Q: The target is D-alanyl-D-alanine dipeptidase from Bacteroidales: MKWPKHIFLLAVLFVCACADAEELDTYLRNKGLVDISAQDSSIRVQLVYATPDNFMGEAVYSGITRAWLHPDAAGKLIAAQRLLKKENPDLTLVVYDAARPMSVQRKMWALVRGTDKVNYVSNPANGGGLHNYGMAIDVTILDKTGAPLPMGTPFDFFGEEAHTNNEEALLDAGKIDRTAYDNRRLLRRIMRNAGFRIIPYEWWHFNACSRAEARQSYPVLD

The starting design is an 87-residue minibinder: MDNENGLNYSDDVDELFDLLLDIFGLDDDDDDEDEGETEEERRRRQDDEDQRRLRAIFKMMERLIEAARGEGMSVRELVDLVARLIS

This is the structural model for those sequences.
Amino acid sequence: MKWPKHIFLLAVLFVCACADAEELDTYLRNKGLVDISAQDSSIRVQLVYATPDNFMGEAVYSGITRAWLHPDAAGKLIAAQRLLKKENPDLTLVVYDAARPMSVQRKMWALVRGTDKVNYVSNPANGGGLHNYGMAIDVTILDKTGAPLPMGTPFDFFGEEAHTNNEEALLDAGKIDRTAYDNRRLLRRIMRNAGFRIIPYEWWHFNACSRAEARQSYPVLD
Amino acid sequence: MDNENGLNYSDDVDELFDLLLDIFGLDDDDDDEDEGETEEERRRRQDDEDQRRLRAIFKMMERLIEAARGEGMSVRELVDLVARLIS
Repeated sequence: MKWPKHIFLLAVLFVCACADAEELDTYLRNKGLVDISAQDSSIRVQLVYATPDNFMGEAVYSGITRAWLHPDAAGKLIAAQRLLKKENPDLTLVVYDAARPMSVQRKMWALVRGTDKVNYVSNPANGGGLHNYGMAIDVTILDKTGAPLPMGTPFDFFGEEAHTNNEEALLDAGKIDRTAYDNRRLLRRIMRNAGFRIIPYEWWHFNACSRAEARQSYPVLD
Repeated sequence: MDNENGLNYSDDVDELFDLLLDIFGLDDDDDDEDEGETEEERRRRQDDEDQRRLRAIFKMMERLIEAARGEGMSVRELVDLVARLIS
């Protein structure tokens, strides 16, 4: 049986195109990271940085179509989802960002350096952030209709109203309301009880370990 | 004031907070049970205690940053100092 050369070439081109589309997902899987959706299909995934609808105005993920985490962080996230469902089975977590290779971090940094947004992105030259170790996650809670619970700000709002470090004052000043305050406490409770750590400036961001531990004990993702 | 020069001010504050969590954020899973307290009431009380501890750590962090600023010390320098003190 003889195959025309153009059929063989088309098959080779198709395989190459598929490999390119999955290159970073394949890299992250080969680094031993866990695909969150494969571990728990009840956890929703909506990778904000895979679309231009973000604070930078550009889709910065190329070849990342799934949410990946280091196994230690993935275990904590699955535990957090279980805790949330135990409190209210109509609620679910949605993941907006997870493992982020340093190559993507450098692209994000290049977009923000020299702008008023420079503090919104961890500097890759100083070791980046825990997303770059697969040890951080950006999450919120969806209701049964798939709408995010009110949190007082959207995801990636970088003003004072998004900060975790003074929420009582924000509530007292009317900058966030009681519903948003209570919903943030719910998210924080389930995530902290699952072993995550908060940070001062982003209500949606959770670290699976300390910064020092990540640098000492976890491989950075390139 | 350092935001214009602070390529990593948020990273430095995050790192300071992590150090303070290591120092003061010990797991205090008390085995104390109030008689007559339901499981839901106990979980709410424990959540309130956790939130109170986090607020205290945030206030301590703010006071340390303010004191460092009064001495002309950056948050990065404060992080390095605290890290040396607990090593």

Where does it sit?

A: On a surface of helices and loops, where the target's Arg185, Arg188, Arg189, Arg192, Arg197 and Arg211 lie near a nonpolar stretch, Ile198 to Pro200. Both binder helices touch it. All structures and effects on binding here are computed, not measured. Each mutant is made from the best design so far, called the reference, and compared with it.

Q: Do N3G, D22E and F58D together reduce affinity?

A: Yes, predicted affinity drops sharply. In the binder's second helix, Phe58 rests against the target's Thr164, Asn165, Ile198 and Pro200; aspartate keeps only Asn165, with a hydrogen bond. In the first helix, Glu22 preserves a salt bridge to target Arg197, while loop position 3 has little contact to lose. The binder shifts, and no single edit can be blamed.

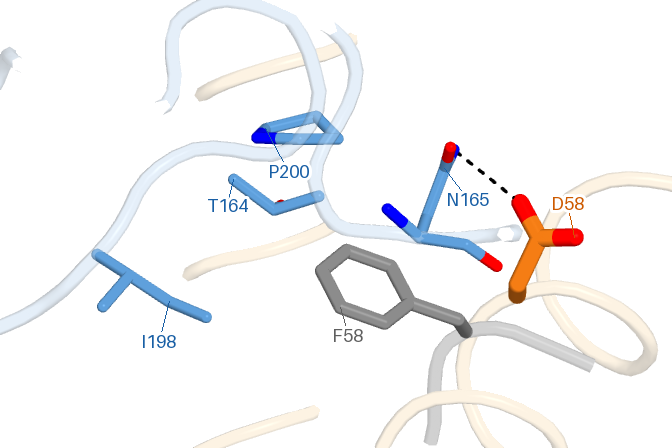
F58D is shown with the old side chain gray, the new one orange, and target Thr164, Asn165, Ile198 and Pro200 blue. These views use one predicted model apiece and draw its polar contacts as dashes; the text counts only contacts that most of the models share.

Q: Say whether Y9W, Q51E and R55W raise binding.

A: They don't; they lower predicted binding. In an altered pose, binder Trp9 reaches target Pro200, and Glu51 pairs with target Arg185 and Arg188 but approaches the like-charged Glu167. Binder position 55 trades a salt bridge to target Glu168 for packing along the nonpolar stretch. The added contacts may not repay the repulsion and lost bridge.

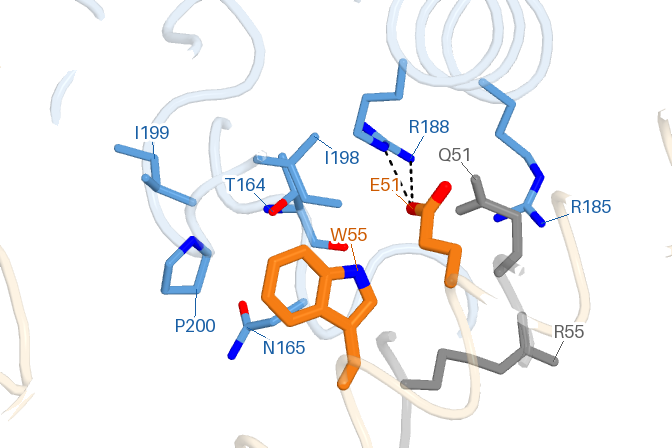
R55W and Q51E appear with target Thr164, Arg185, Arg188 and Ile198 to Pro200.

Q: Where does the mutant with E35P, R43N and Q51S stand?

A: Ahead in predicted binding, so it becomes the reference. In the binder's second helix, Asn43 gains contact with target Arg189, and Ser51 hydrogen-bonds to target Arg185, where glutamine bonded to Arg188. Binder loop position 35 stays off the interface. Removing a positive charge near so many arginines may help, but the edits are not separated.

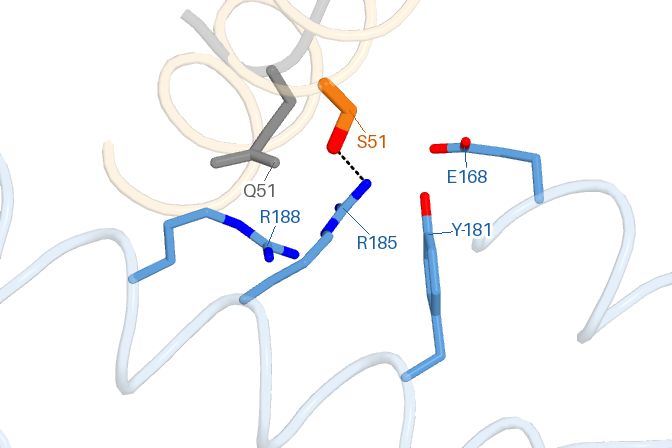
Q51S appears with target Glu168, Tyr181, Arg185 and Arg188.

Q: I need a binder at least as good as the reference. Does D28F clear that bar?

A: Yes, it is predicted to match the reference, which stays. This binder loop position swaps a salt bridge with target Arg192 for packing against it, apparently an even trade.

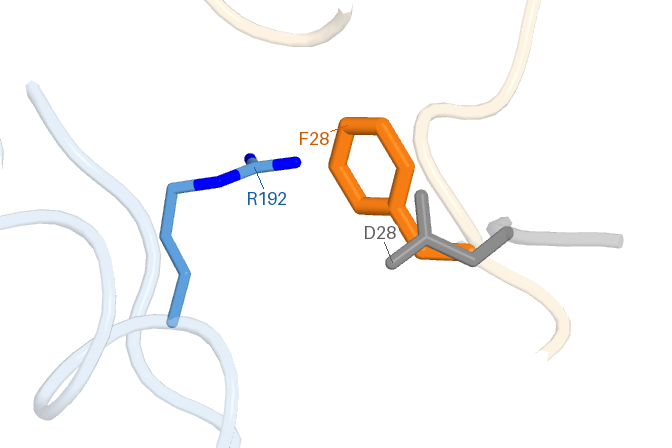
D28F is shown beside target Arg192.

Q: Is the mutant with E15K, L26A and D47Q an improvement?

A: No, it is a large predicted step backward. In the reference, binder Glu15 touches target Arg211, Leu26 touches target Arg192, and Asp47 pairs with target Arg189. The mutant cannot be placed reliably, so its contacts are unknown. Losing negative charge plausibly suits this basic surface poorly.

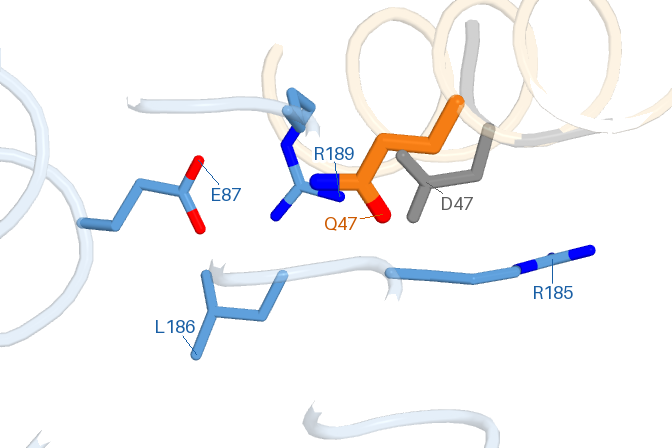
D47Q is overlaid on the reference pose with target Glu87, Arg185, Leu186 and Arg189.

Q: I'm tempted to drop S51N. Would I miss a better binder?

A: No, it is expected to bind about the same, and serine stays. Binder Asn51 lies against target Arg185 and moves its hydrogen bond to Arg188, suggesting that either small polar side chain serves.

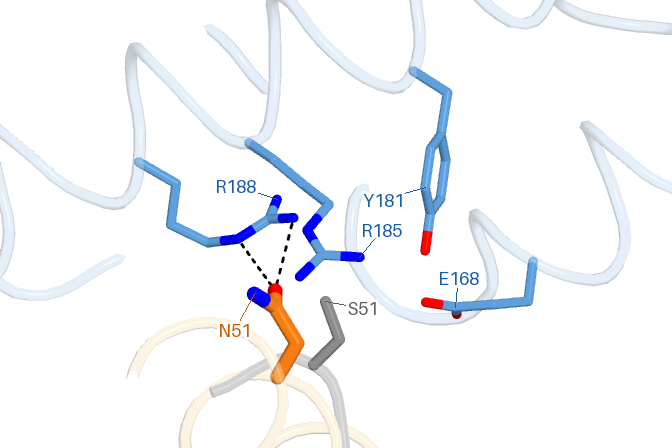
S51N appears with target Glu168, Tyr181, Arg185 and Arg188.

Q: Do D18L, D47S and F58L reduce affinity?

A: Yes, computed affinity falls steeply, and no dependable pose emerges. The binder gives up the acids that pair with target Arg197 and Arg189, plus the ring against target Ile198 and Pro200. Any of these losses could contribute.

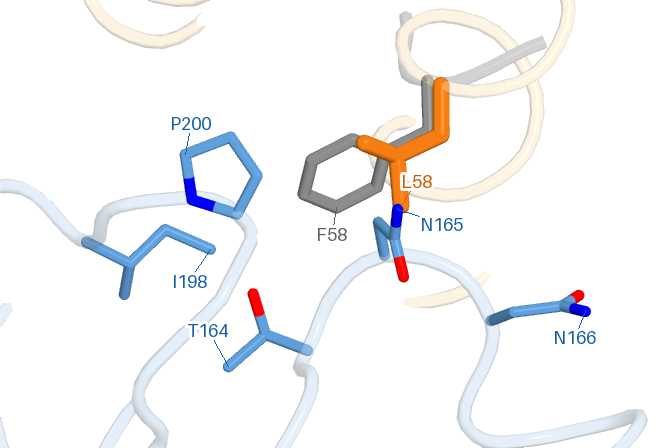
F58L is overlaid on the reference pose with target Thr164, Asn165, Ile198 and Pro200.

Q: Say whether D48S raises binding.

A: It doesn't; modelled binding weakens. Asp48, in the binder's second helix, forms a salt bridge with target Arg185, which neutral serine only grazes. That charge pair probably matters.

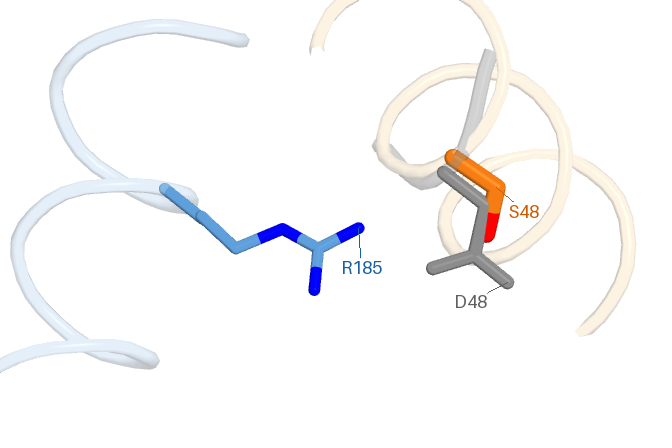
D48S is shown beside target Arg185.

Q: Where does the mutant with V13M, F17E and R44E stand?

A: Behind the reference, by prediction. Phe17, in the binder's first helix, covers target Ile198 and Pro200; glutamate instead lies along Ile199 to Tyr201. Binder Met13 loosens contact with target Tyr201, and position 44 remains peripheral. Putting a charge on nonpolar surface is a likely cost, though it is not isolated.

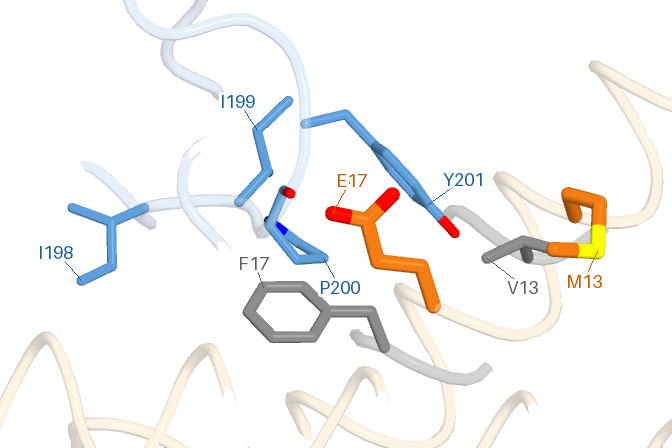
F17E and V13M appear with target Ile198, Ile199, Pro200 and Tyr201.

Q: Is D14R at least as good as the reference?

A: No, it is predicted to fall far short. In the binder's first helix, Asp14 rests on target Ile199, whereas arginine pairs with target Glu202. Meanwhile binder Leu26 loses target Arg192, and binder Phe58 loses target Ile198. The new salt bridge seems to come at the expense of packing elsewhere.

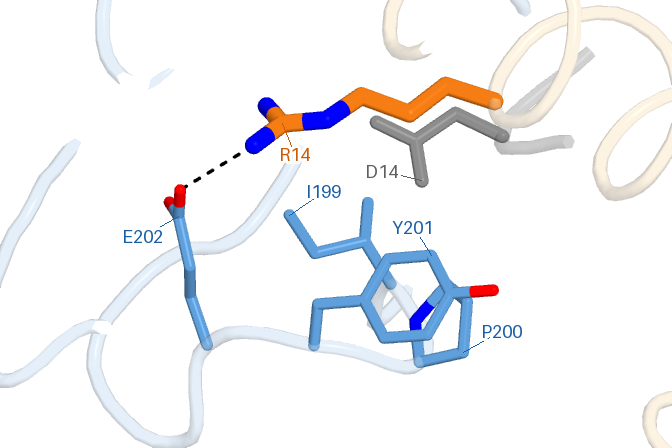
D14R appears with target Ile199, Pro200, Tyr201 and Glu202.

Q: Is L26I an improvement?

A: No, predicted binding is on par, and the reference stands. The binder's loop residue Leu26 touches target Arg192, while isoleucine makes no lasting contact, so leucine's contribution is probably small.

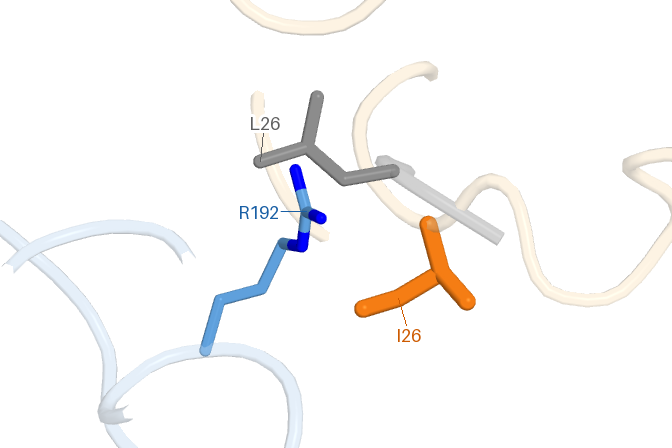
L26I is shown with target Arg192.

Q: Would dropping L26W mean missing a better binder?

A: Yes, keep it; it is predicted to bind better and becomes the reference. Where leucine met only target Arg192, Trp26 lies against target Arg188, Arg192 and Arg197. It also makes a backbone hydrogen bond with Arg192 and bonds to the backbone of target Phe196. Its broad ring and hydrogen-bond donor plausibly suit these arginines better than either aliphatic side chain. Binder Asp27 gains a salt bridge to target Arg197, although some first-helix contacts disappear.

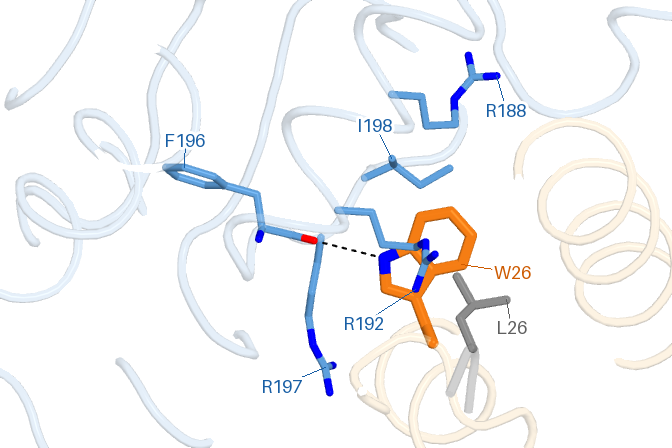
L26W appears with target Arg188, Arg192, Phe196 and Arg197.

Q: Do D18R, D27W and D30Q reduce affinity?

A: Yes, predicted affinity decreases greatly. Binder Asp18 and Asp27 pair with target Arg197, and binder Asp30 with target Arg192. The edits remove these bridges and put Arg18 near the target's positive Arg211. The binder shifts, probably through both lost attraction and new repulsion.

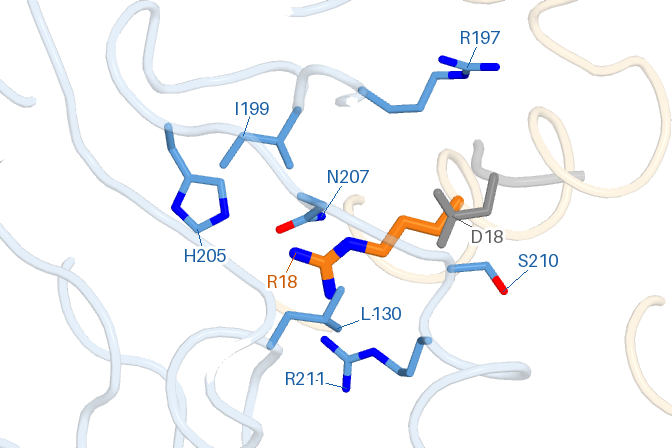
D18R appears with target Arg197, Ile199, Ser210 and Arg211.

Q: Say whether D11E, E15R and D27S raise binding.

A: They don't; computed binding is flat, and none is kept. Binder Glu11 retains the bridge to target Arg211 and adds Arg215, while binder Ser27 loses the bridge to target Arg197. Position 15 stays marginal as the binder moves. Gains and losses may cancel.

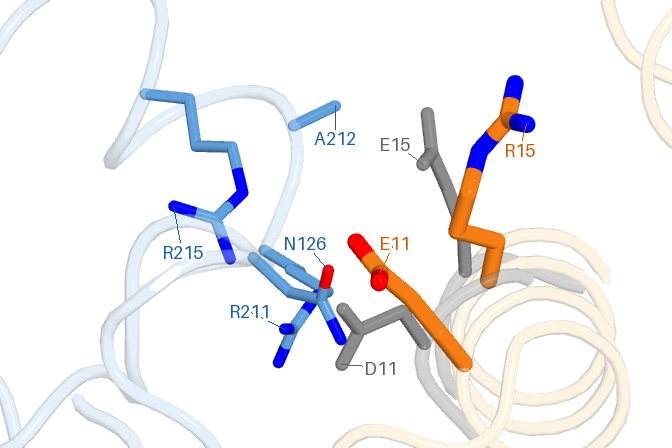
D11E and E15R appear with target Asn126, Arg211, Ala212 and Arg215.

Q: Where does D47Y stand?

A: Far behind the reference in predicted binding. Asp47, in the binder's second helix, contacts target Arg185 and forms a salt bridge with Arg189. Tyrosine keeps only packing against Arg185, the pose moves, and neighbouring binder Asp48 loses its bridge. A compact acid seems to fit here much better than a bulky ring.

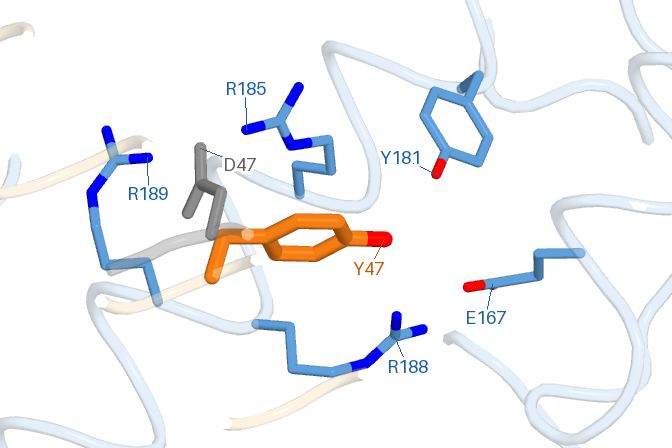
D47Y appears with target Tyr181, Arg185, Arg188 and Arg189.

Q: I need at least the reference's binding. Does F58D alone clear that bar?

A: Yes, it is a predicted match, though phenylalanine stays. Binder Asp58 gives up target Thr164 and Pro200 but hydrogen-bonds to Asn165, and binder Trp26 picks up target Ile198. The ring appears dispensable here. The earlier mutant containing F58D had other edits and a different reference, either of which could explain the contrast.

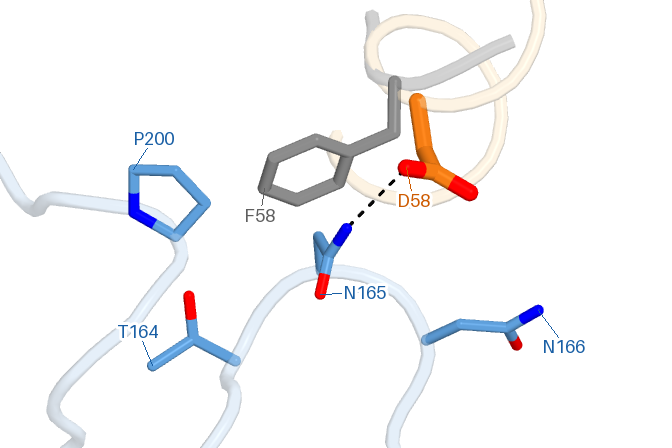
F58D appears with target Thr164, Asn165, Asn166 and Pro200.

Q: Is the mutant with D18N, Q46Y and R53Y an improvement?

A: No, it is a predicted step backward. Binder Asn18 loses aspartate's bridge to target Arg197 and its contacts with Ser210 and Arg211. Binder Tyr46 keeps glutamine's contacts with target Arg189 and Asn193, and Tyr53 removes a positive charge near target Arg192. The pose shifts. Losing the acid is the likeliest cause, though not an isolated one.

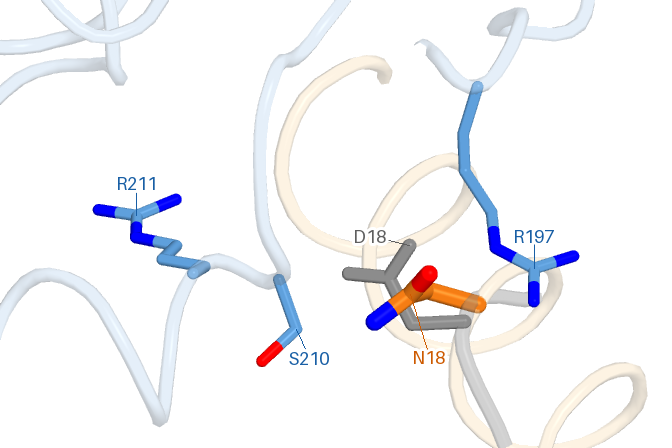
D18N appears with target Arg197, Ser210 and Arg211.

Q: I'm tempted to drop the mutant with D30E, R53K and L54Q. Would I miss a better binder?

A: No, expected binding is about the same, so the reference stays. Binder positions 30 and 53 keep their charges near target Arg192. Binder Gln54 touches target Ile198 as leucine does, and adds hydrogen bonds to target Arg188 and the Thr164 backbone. These may only repay the cost of taking a polar group out of water.

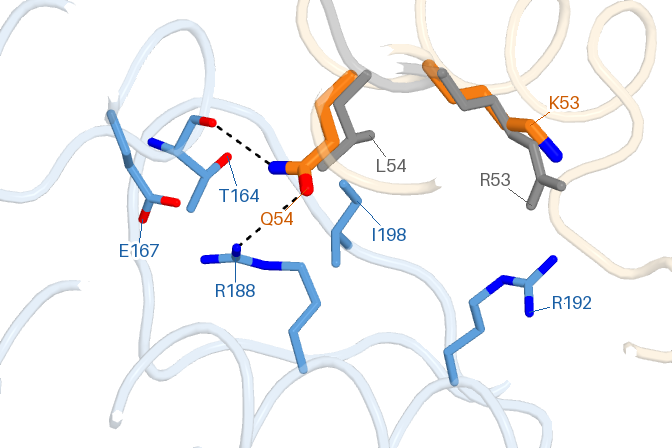
L54Q and R53K appear with target Thr164, Arg188, Arg192 and Ile198.

Q: Which design is best overall?

A: The one carrying E35P, R43N, Q51S and L26W. Its interface is confidently modelled, and it is predicted to bind better than the start: MDNENGLNYSDDVDELFDLLLDIFGWDDDDDDEDPGETEEERNRRQDDEDSRRLRAIFKMMERLIEAARGEGMSVRELVDLVARLIS

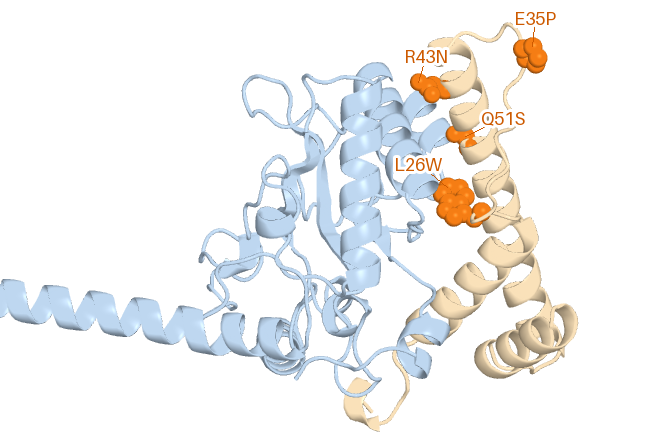
The final complex shows the target pale blue, the binder pale orange, and side chains that differ from the start as orange spheres.

Q: What does this target want from a binder?

A: The predictions favor acids facing its arginines. Single edits support binder Asp47 and Asp48, opposite target Arg189 and Arg185. Combined edits suggest keeping binder Asp18 against target Arg197, and nonpolar Phe17 over target Ile198 to Pro200. At binder position 26, tryptophan is favored for packing among the arginines and bonding to the target's backbone.

Binder position 51 accepts serine or asparagine, and positions 28, 54 and, with Trp26 present, 58 show some latitude. The predictions argue against arginine at binder position 14, a bulky ring at 47, and stripping several acids at once. An added salt bridge or hydrogen bond is not enough to expect tighter binding, particularly when it disturbs the contacts around it.